# Working through a nanobody against a plasmid stabilization system protein

The starting design is a 120-residue nanobody (VHH), and the model cannot place it on the target with any confidence. The target is a plasmid stabilization system protein from an unclassified Planctomycetota bacterium, possibly just one domain of it.

Target: MSELRLTDRALADLDEIARRSVREWSSRVAGEYLDDLNAALGRLEENPGLLRGHSDYSGRLQFYGVREHVLVCDVFDGRIFILTVWHGAMDIVGRLEKLEPQLVQEAELMARKLEKPL

Starting nanobody: EVQLVESGGGLVQPGGSLRLSCAASGFTFSFYNMAWFRQAPGKEREFVAESTRGGSTNYGASVVGRFTMSRDDSKNTVYLQMNSLRAEDTAVYYCAARVALASRTYYDYWGQGTLVTVSS

The predicted pose of the binder on its target:
């Protein structure tokens, strides 16, 4: 079982998804979405092998689909880092061309904080 | 920007009561598990209580039966009612939040803390 962590960016993305779901549908529908995301994270903690590559992407990041969203993940130091959460219709390869170094840096900074708690 | 602001700390005599509040902003409050921790001088941070998104409340062994945690999602606020206070309850009390997802071992956000002193 791998330890799973969400970066600040991933948390902000989830908050935006939640706000949009409440605004467009209801608090109940937003809660059901959160429940599905929670179940997906639980499955990943039990089996990181469920993470997938992307056909047009040759980097180290891995992906997992949940409903209409994609979890963008990095795996290192025995942990799964959820870097960001994107809508499945987004141009994942195009966005990674610009954002991947920053996403990886955010995960590495988080990993250092976990090793040196204050 | 996320903020957790504790209030209600102070000086109280042993056996007394005190109610702490934590006002939260900058995130979708109803999707978070909320918690209280405390840290006495020279000691490690200790879990006090957690109120989960699903409505469960869990307490640390040292405070069960004496402390009651509650939350009010309409005010983005959690409370800690502390009764039968003892000298060993003297500590800085911190509010903490974690998104109610599979990340289960740490809290994502922390307040600055409020000091509670139990002294005669």
């Amino acid at each position: 079982m791998s330890e799973l962590r969400l970066t600040d960016r991933a948390l902000a993305d989830l908050d935006e998804i939640a706000r949009r779901s409440v605004r467009e549908w209801s608090s109940r529908v937003a809660g059901e979405y959160l429940d599905d995301l929670n179940a997906a994270l639980g499955r990943l903690e039990e089996n990181p092998g469920l993470l997938r590559g992307h056909s047009d992407y040759s980097g180290r990041l891995q992906f997992y689909g949940v409903r209409e969203h994609v979890l963008v993940c990095d795996v290192f130091d025995g942990r799964i880092f959820i870097l960001t959460v994107w809508h499945g219709a987004m141009d994942i390869v195009g966005r990674l061309e610009k954002l991947e170094p920053q996403l990886v840096q955010e995960a590495e900074l988080m990993a250092r904080k976990l090793e040196k708690p204050l | 920007e996320v903020q957790l602001v504790e209030s209600g700390g102070g000086l109280v005599q042993p056996g007394g009561s005190l109610r702490l509040s934590c006002a939260a902003s900058g995130f979708t409050f109803s999707f978070y598990n909320m918690a209280w921790f405390r840290q006495a001088p020279g000691k490690e941070r200790e879990f006090v209580a957690e109120s989960t998104r699903g409505g469960s409340t869990n307490y640390g062994a040292s405070v069960v039966g004496r402390f009651t945690m509650s939350r009010d999602d309409s005010k983005n606020t959690v409370y800690l009612q502390m009764n039968s206070l003892r000298a060993e309850d003297t500590a800085v009390y911190y509010c903490a939040a974690r998104v109610a997802l599979a990340s289960r071992t740490y809290y994502d956000y922390w307040g600055q803390g409020t000091l509670v002193t139990v002294s005669s």

All structures and outcomes here are model predictions, plausible but untested by experiment. Numbering is sequential along each chain and follows no antibody scheme. Changes are always to the binder, and each round is compared with the template, meaning the best design so far.

## Round 1: R53→S

Following R53→S in CDR2, the binder is predicted to bind less tightly than the template. Serine gives up arginine's reach and positive charge, but neither version docks reliably, so no particular contact can be blamed.

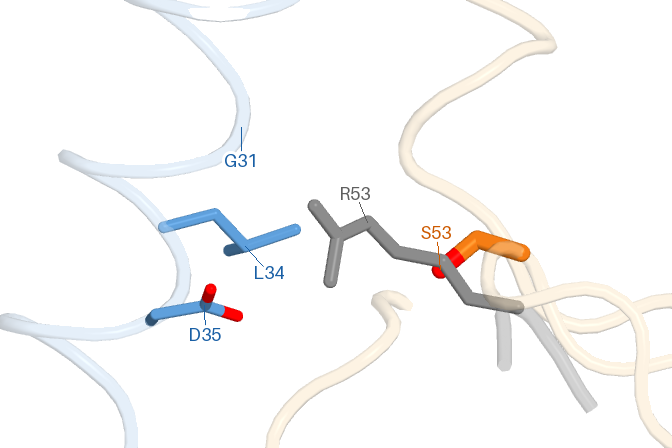
R53→S near target G31, L34 and D35, with the old side chain gray, the new one orange and target residues blue. Each close-up shows one of several predicted models, with close polar atoms joined by dashes; a bond that most other predictions lack is treated as absent in the text.

## Round 2: Y106→H

With Y106→H in CDR3, predicted engagement stays about the same. Histidine is a smaller, more polar ring, but with both placements uncertain, this says little about the position. The template stays.

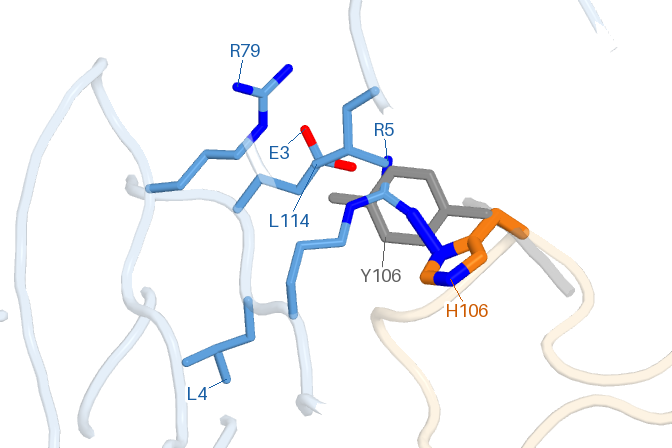
Y106→H with target E3, L4, R5, R79 and L114.

## Round 3: T28→K + A102→R

According to the prediction, T28→K + A102→R binds worse than the template. Long, positive side chains replace small ones in CDR1 and CDR3. There is still no dependable pose to explain the drop, and both changes are discarded.

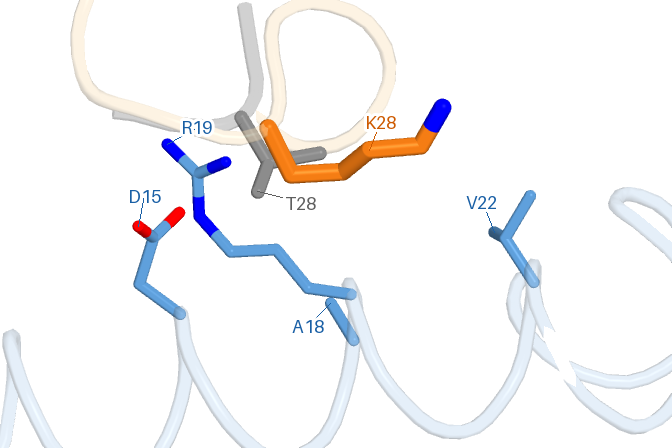
T28→K with target D15, A18, R19 and V22.

## Round 4: F27→M + A100→D

The binder bearing F27→M + A100→D is expected to stick better than the template, and takes its place. A credible pose now appears, with M27 in CDR1 grazing target D15 and D100 in CDR3 just reaching target N38.

Such light contacts hardly explain the gain. Flexible methionine may let CDR1 settle differently than a rigid ring does, but this round cannot separate the two changes.

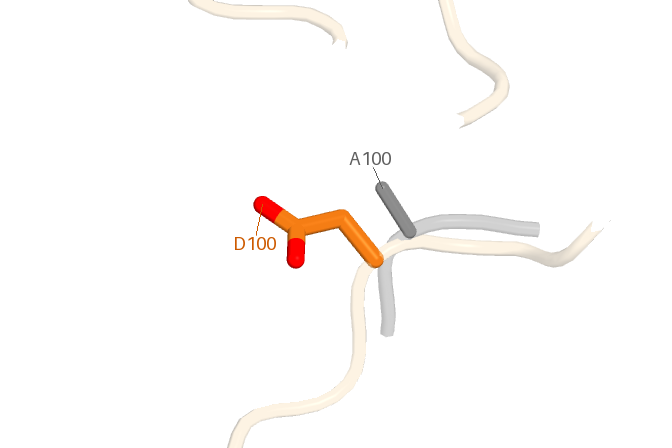
A100→D, with no target residue near enough to draw.

## Round 5: D100→G

In the D100→G variant, the modelled interaction is roughly preserved. Aspartate only brushes target N38, and glycine brushes N38 and L41, so the carboxylate seems dispensable. Meanwhile, binder Y106 trades a hydrogen bond to the target's L6 backbone for packing against M110. The template keeps D100.

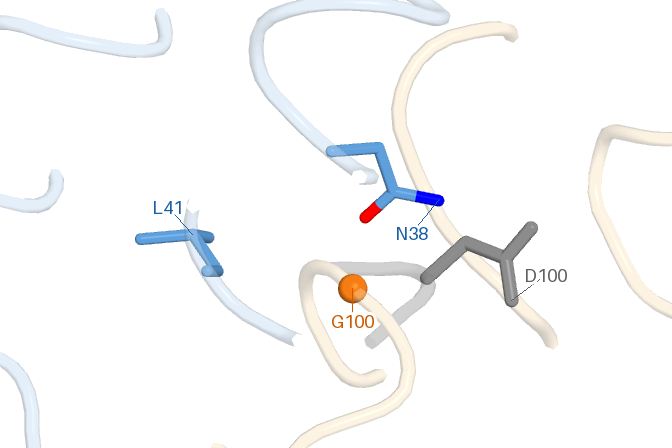
D100→G with target N38 and L41.

## Round 6: R104→G

After R104→G in CDR3, predicted binding is weaker. The arginine has only glancing contact with target L4, L6 and E45, yet the pose becomes uncertain without it. Glycine may make the loop too floppy, or the charge may help near acidic E45.

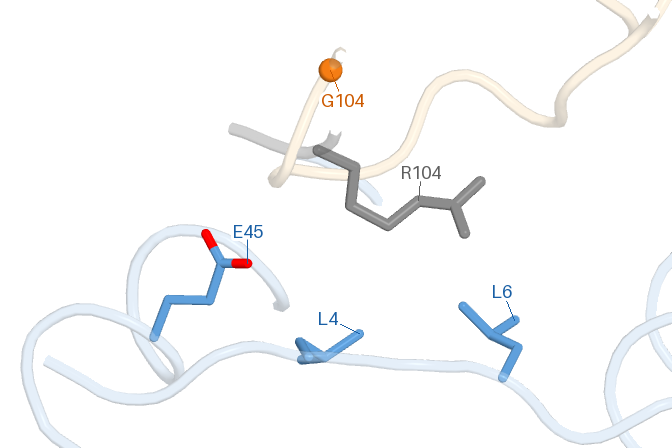
R104→G with target L4, L6 and E45.

## Round 7: Y32→F

Computed engagement wanes with Y32→F in CDR1. Tyrosine sits at the edge of target L11 and D15, while the phenylalanine variant has no reliable placement. Only the hydroxyl differs, which suggests that a polar tip is useful beside D15.

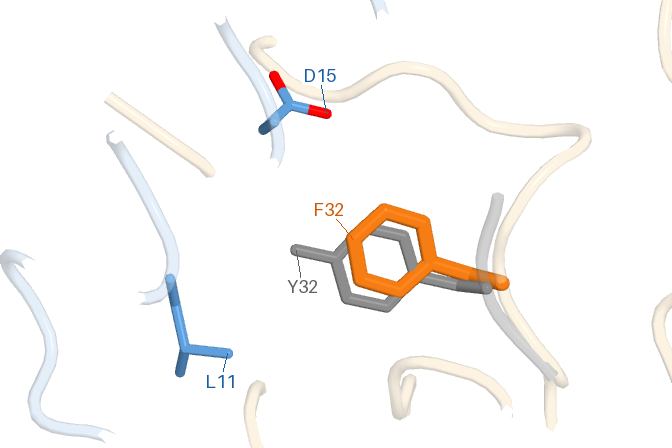
Y32→F with target L11 and D15.

## Round 8: D100→A + L101→N

The prediction has D100→A + L101→N binding better than the template, and both changes carry forward. The restored A100 nestles against target N38, which aspartate only skimmed. L101 was packed against N38 and L41, whereas N101 lightly contacts target L4, L41, G42 and E45.

Elsewhere, binder F31 now rests on target N38, and binder V99 on target L6. The gain may come from the loops seating better overall, and neither change can claim it alone.

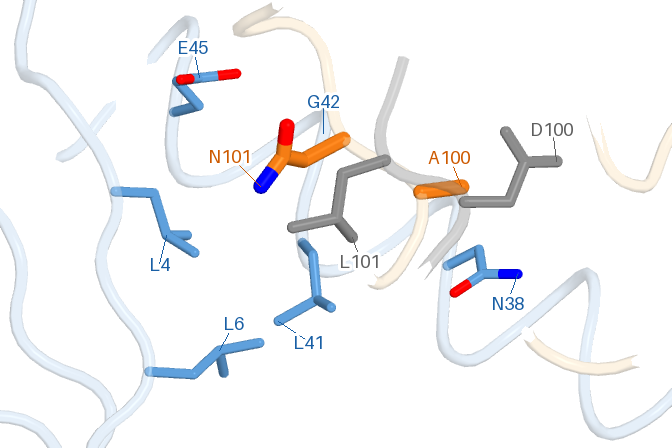
L101→N + D100→A with target L4, L6, N38, L41, G42 and E45.

## Round 9: T28→S + D108→L

The binder carrying T28→S + D108→L is predicted to stick far worse, and loses its defined pose. In the template, T28 hydrogen-bonds to target D15 through both backbone and side chain, bonds to the backbone of D15 and R19, and packs against A18 and R19. D108 in CDR3 lies against target L11.

Serine keeps the hydroxyl but lacks the methyl that helps threonine pack and hold its orientation. Leucine looks a natural partner for L11, but removes a charge that could support the loop. Either might be responsible.

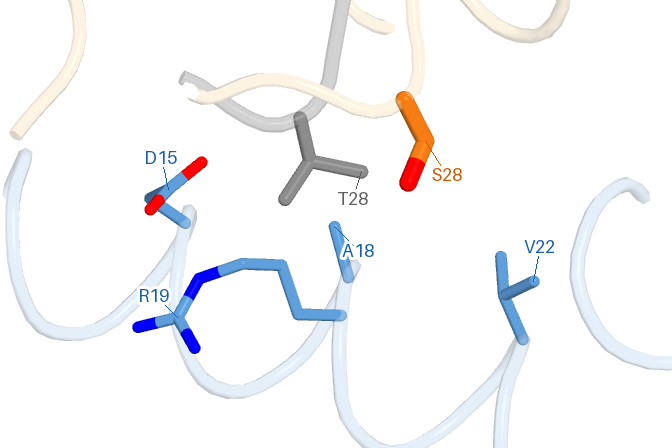
T28→S with target D15, A18, R19 and V22.

## Round 10: G26→L + T28→I

With G26→L + T28→I in CDR1, the modelled interaction is greatly weakened and the docking becomes unreliable. Isoleucine keeps threonine's branching but has no hydroxyl to offer target D15. G26 only grazes D15, though leucine there could crowd or restrict the loop. Again, the effects cannot be separated.

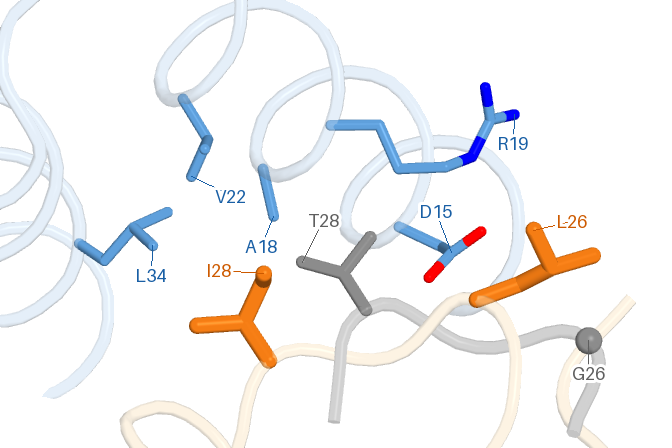
T28→I + G26→L with target D15, A18, R19, V22 and L34.

## Round 11: Y32→F + Y106→E

Following Y32→F + Y106→E, the binder is expected to bind far less tightly, with no settled pose. In this template, Y32 hydrogen-bonds to target D15, which phenylalanine cannot do. Y106 lies against target R5, M110 and L114. Glutamate might pair with R5, but is a poor match for the two greasy residues. Round 7 already counts against F32, so E106's share is unknown.

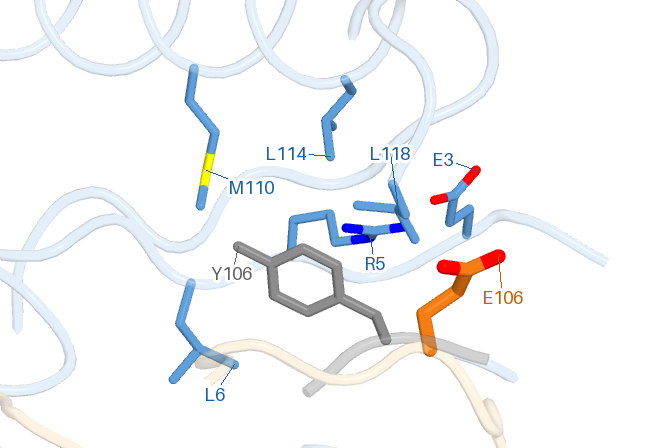
Y106→E with target E3, R5, L6, M110, L114 and L118.

## Round 12: F31→R

Predicted engagement falls sharply with F31→R in CDR1, and the model can no longer place the binder. The phenyl ring packs against target L14, A18, L34 and N38, a largely hydrophobic helical patch. Arginine probably fails to fill it while bringing a charge that is costly to bury.

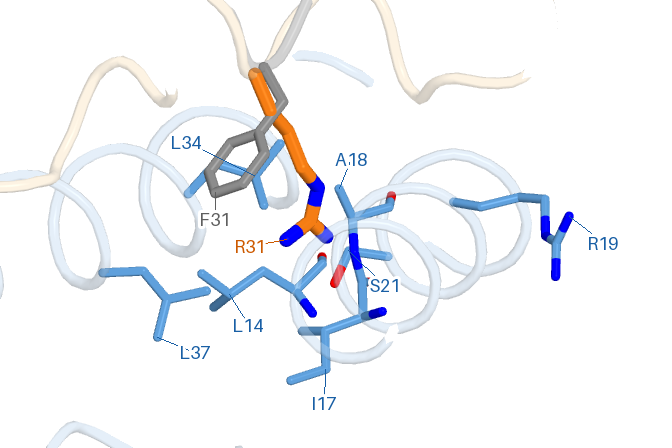
F31→R, with the variant laid onto the earlier design's pose, beside target L14, I17, A18, R19, S21, L34 and L37.

## Round 13: F31→Y

According to the model, F31→Y binds far better, and it becomes the template. Tyrosine keeps the ring's packing against target L14, A18, L34 and N38, and adds a hydrogen bond to N38. That is the likely benefit: the same fit, plus a partner for the patch's polar edge.

Binder Y32 also gains packing on target D15, while framework W110 loses its contact with target L118.

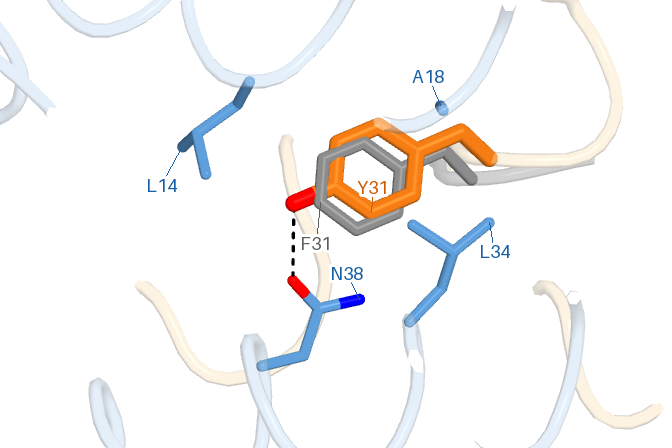
F31→Y with target L14, A18, L34 and N38.

## Round 14: M27→F + N101→L

The binder bearing M27→F + N101→L is predicted to hold on far worse, and has no trustworthy pose. Both changes restore starting residues. In the template, M27 merely skims target D15, while N101 packs on target N38 and makes a backbone-to-backbone hydrogen bond with G42. Leucine could form that bond too, so any harm from it would probably be indirect.

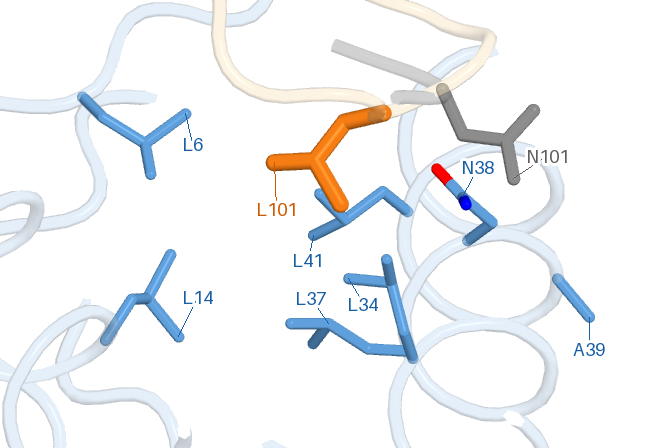
N101→L with target L6, L14, L34, L37, N38, A39 and L41.

## Round 15: M27→F

With M27→F alone, the computed interaction is again greatly weakened and the pose is lost. This change is enough to account for round 14, leaving N101's contribution unresolved. Methionine's faint contact with target D15 does not explain so large an effect. It may instead shape CDR1 so that T28, Y31 and Y32 meet the target properly.

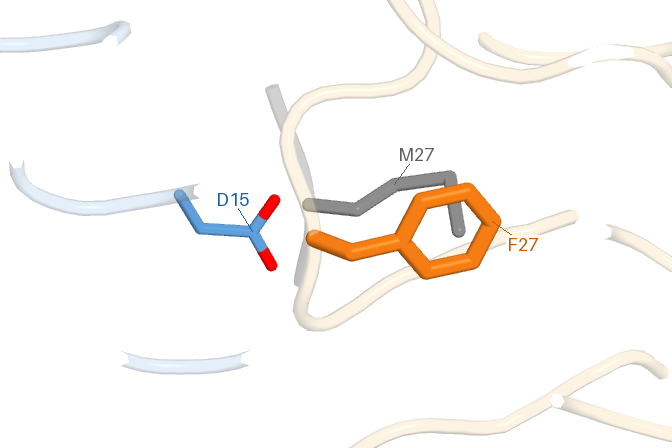
M27→F with target D15.

## Round 16: S103→T

After S103→T in CDR3, the binder is expected to bind less tightly. Serine hydrogen-bonds to target R5. Threonine instead packs against target M1 and bonds to E45 through backbone and side chain. The extra methyl may push the loop into a less favorable position, and the new contacts apparently do not compensate.

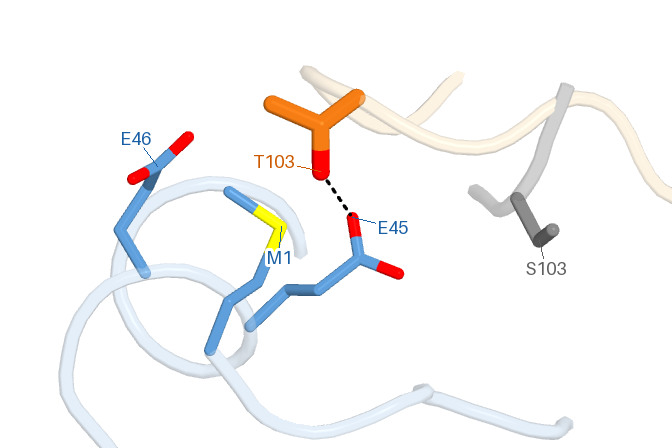
S103→T, with the old binder laid onto the new pose, beside target M1, E45 and E46.

## Round 17: Y31→F + R104→G

Modelled engagement drops steeply with Y31→F + R104→G. F31 keeps the ring packing but loses the hydrogen bond to target N38. R104 has no steady contact in this template, and G104 only brushes target E45. Binder Y32 and V99 also lose their packing on target D15 and L6, respectively. Reversing round 13 could explain the fall, though round 6 suggests glycine may contribute.

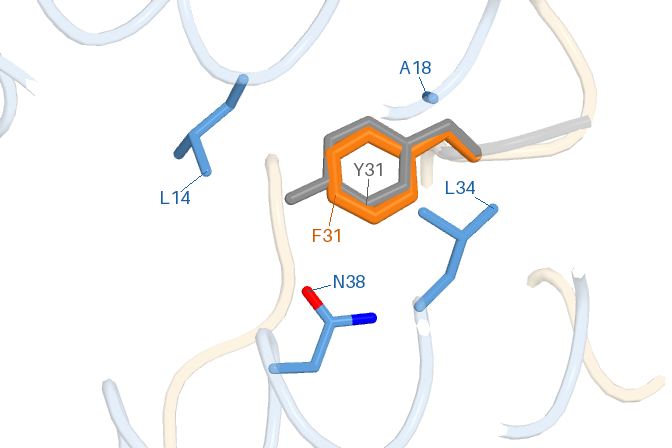
Y31→F with target L14, A18, L34 and N38.

## The best design and what the target wants

The best design comes from round 13 and differs from the start by F27→M + F31→Y + L101→N. It has a confidently modelled interface and far better predicted binding than the starting nanobody.

Best design: EVQLVESGGGLVQPGGSLRLSCAASGMTFSYYNMAWFRQAPGKEREFVAESTRGGSTNYGASVVGRFTMSRDDSKNTVYLQMNSLRAEDTAVYYCAARVANASRTYYDYWGQGTLVTVSS

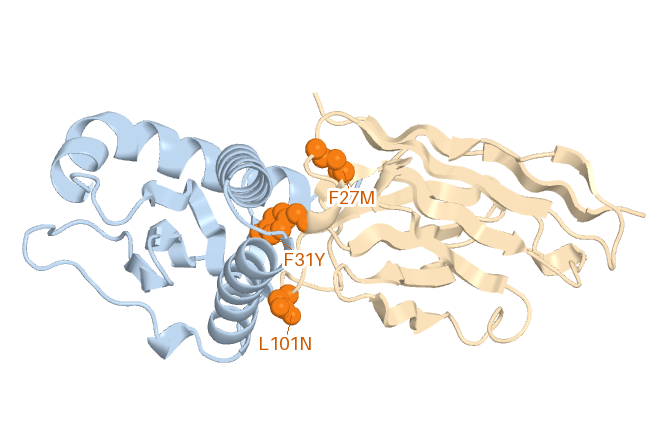
The final complex, with the target pale blue, the binder pale orange and side chains that differ from the start as orange spheres.

The predictions favor a CDR1 fitted closely to the target's helices. The clearest preferences are tyrosine at 31, covering target L14, A18 and L34 while bonding to N38, and tyrosine at 32, offering its hydroxyl to D15. Methionine is preferred at 27 despite hardly touching the target. T28 combines hydrogen bonding at D15 with packing on A18 and R19, although its replacements were only tried in pairs.

In CDR2, long, positive R53 forms a salt bridge with target D35 and a hydrogen bond to the G31 backbone. In CDR3, the model favors hydrophobic V99 against target L6 and L14, compact A100 and N101 at N38, and a small hydroxyl at 103 for R5. The Y106 ring covers target R5, M110 and L114, and D108 rests on L11. Of these CDR3 choices, only S103 is backed by a single-change comparison.

The predictions argue against arginine at 31, phenylalanine at 27, 31 or 32, serine at 53, threonine at 103 and glycine at 104. Positions 27 and 104 are a reminder to be careful even with residues that make little direct contact.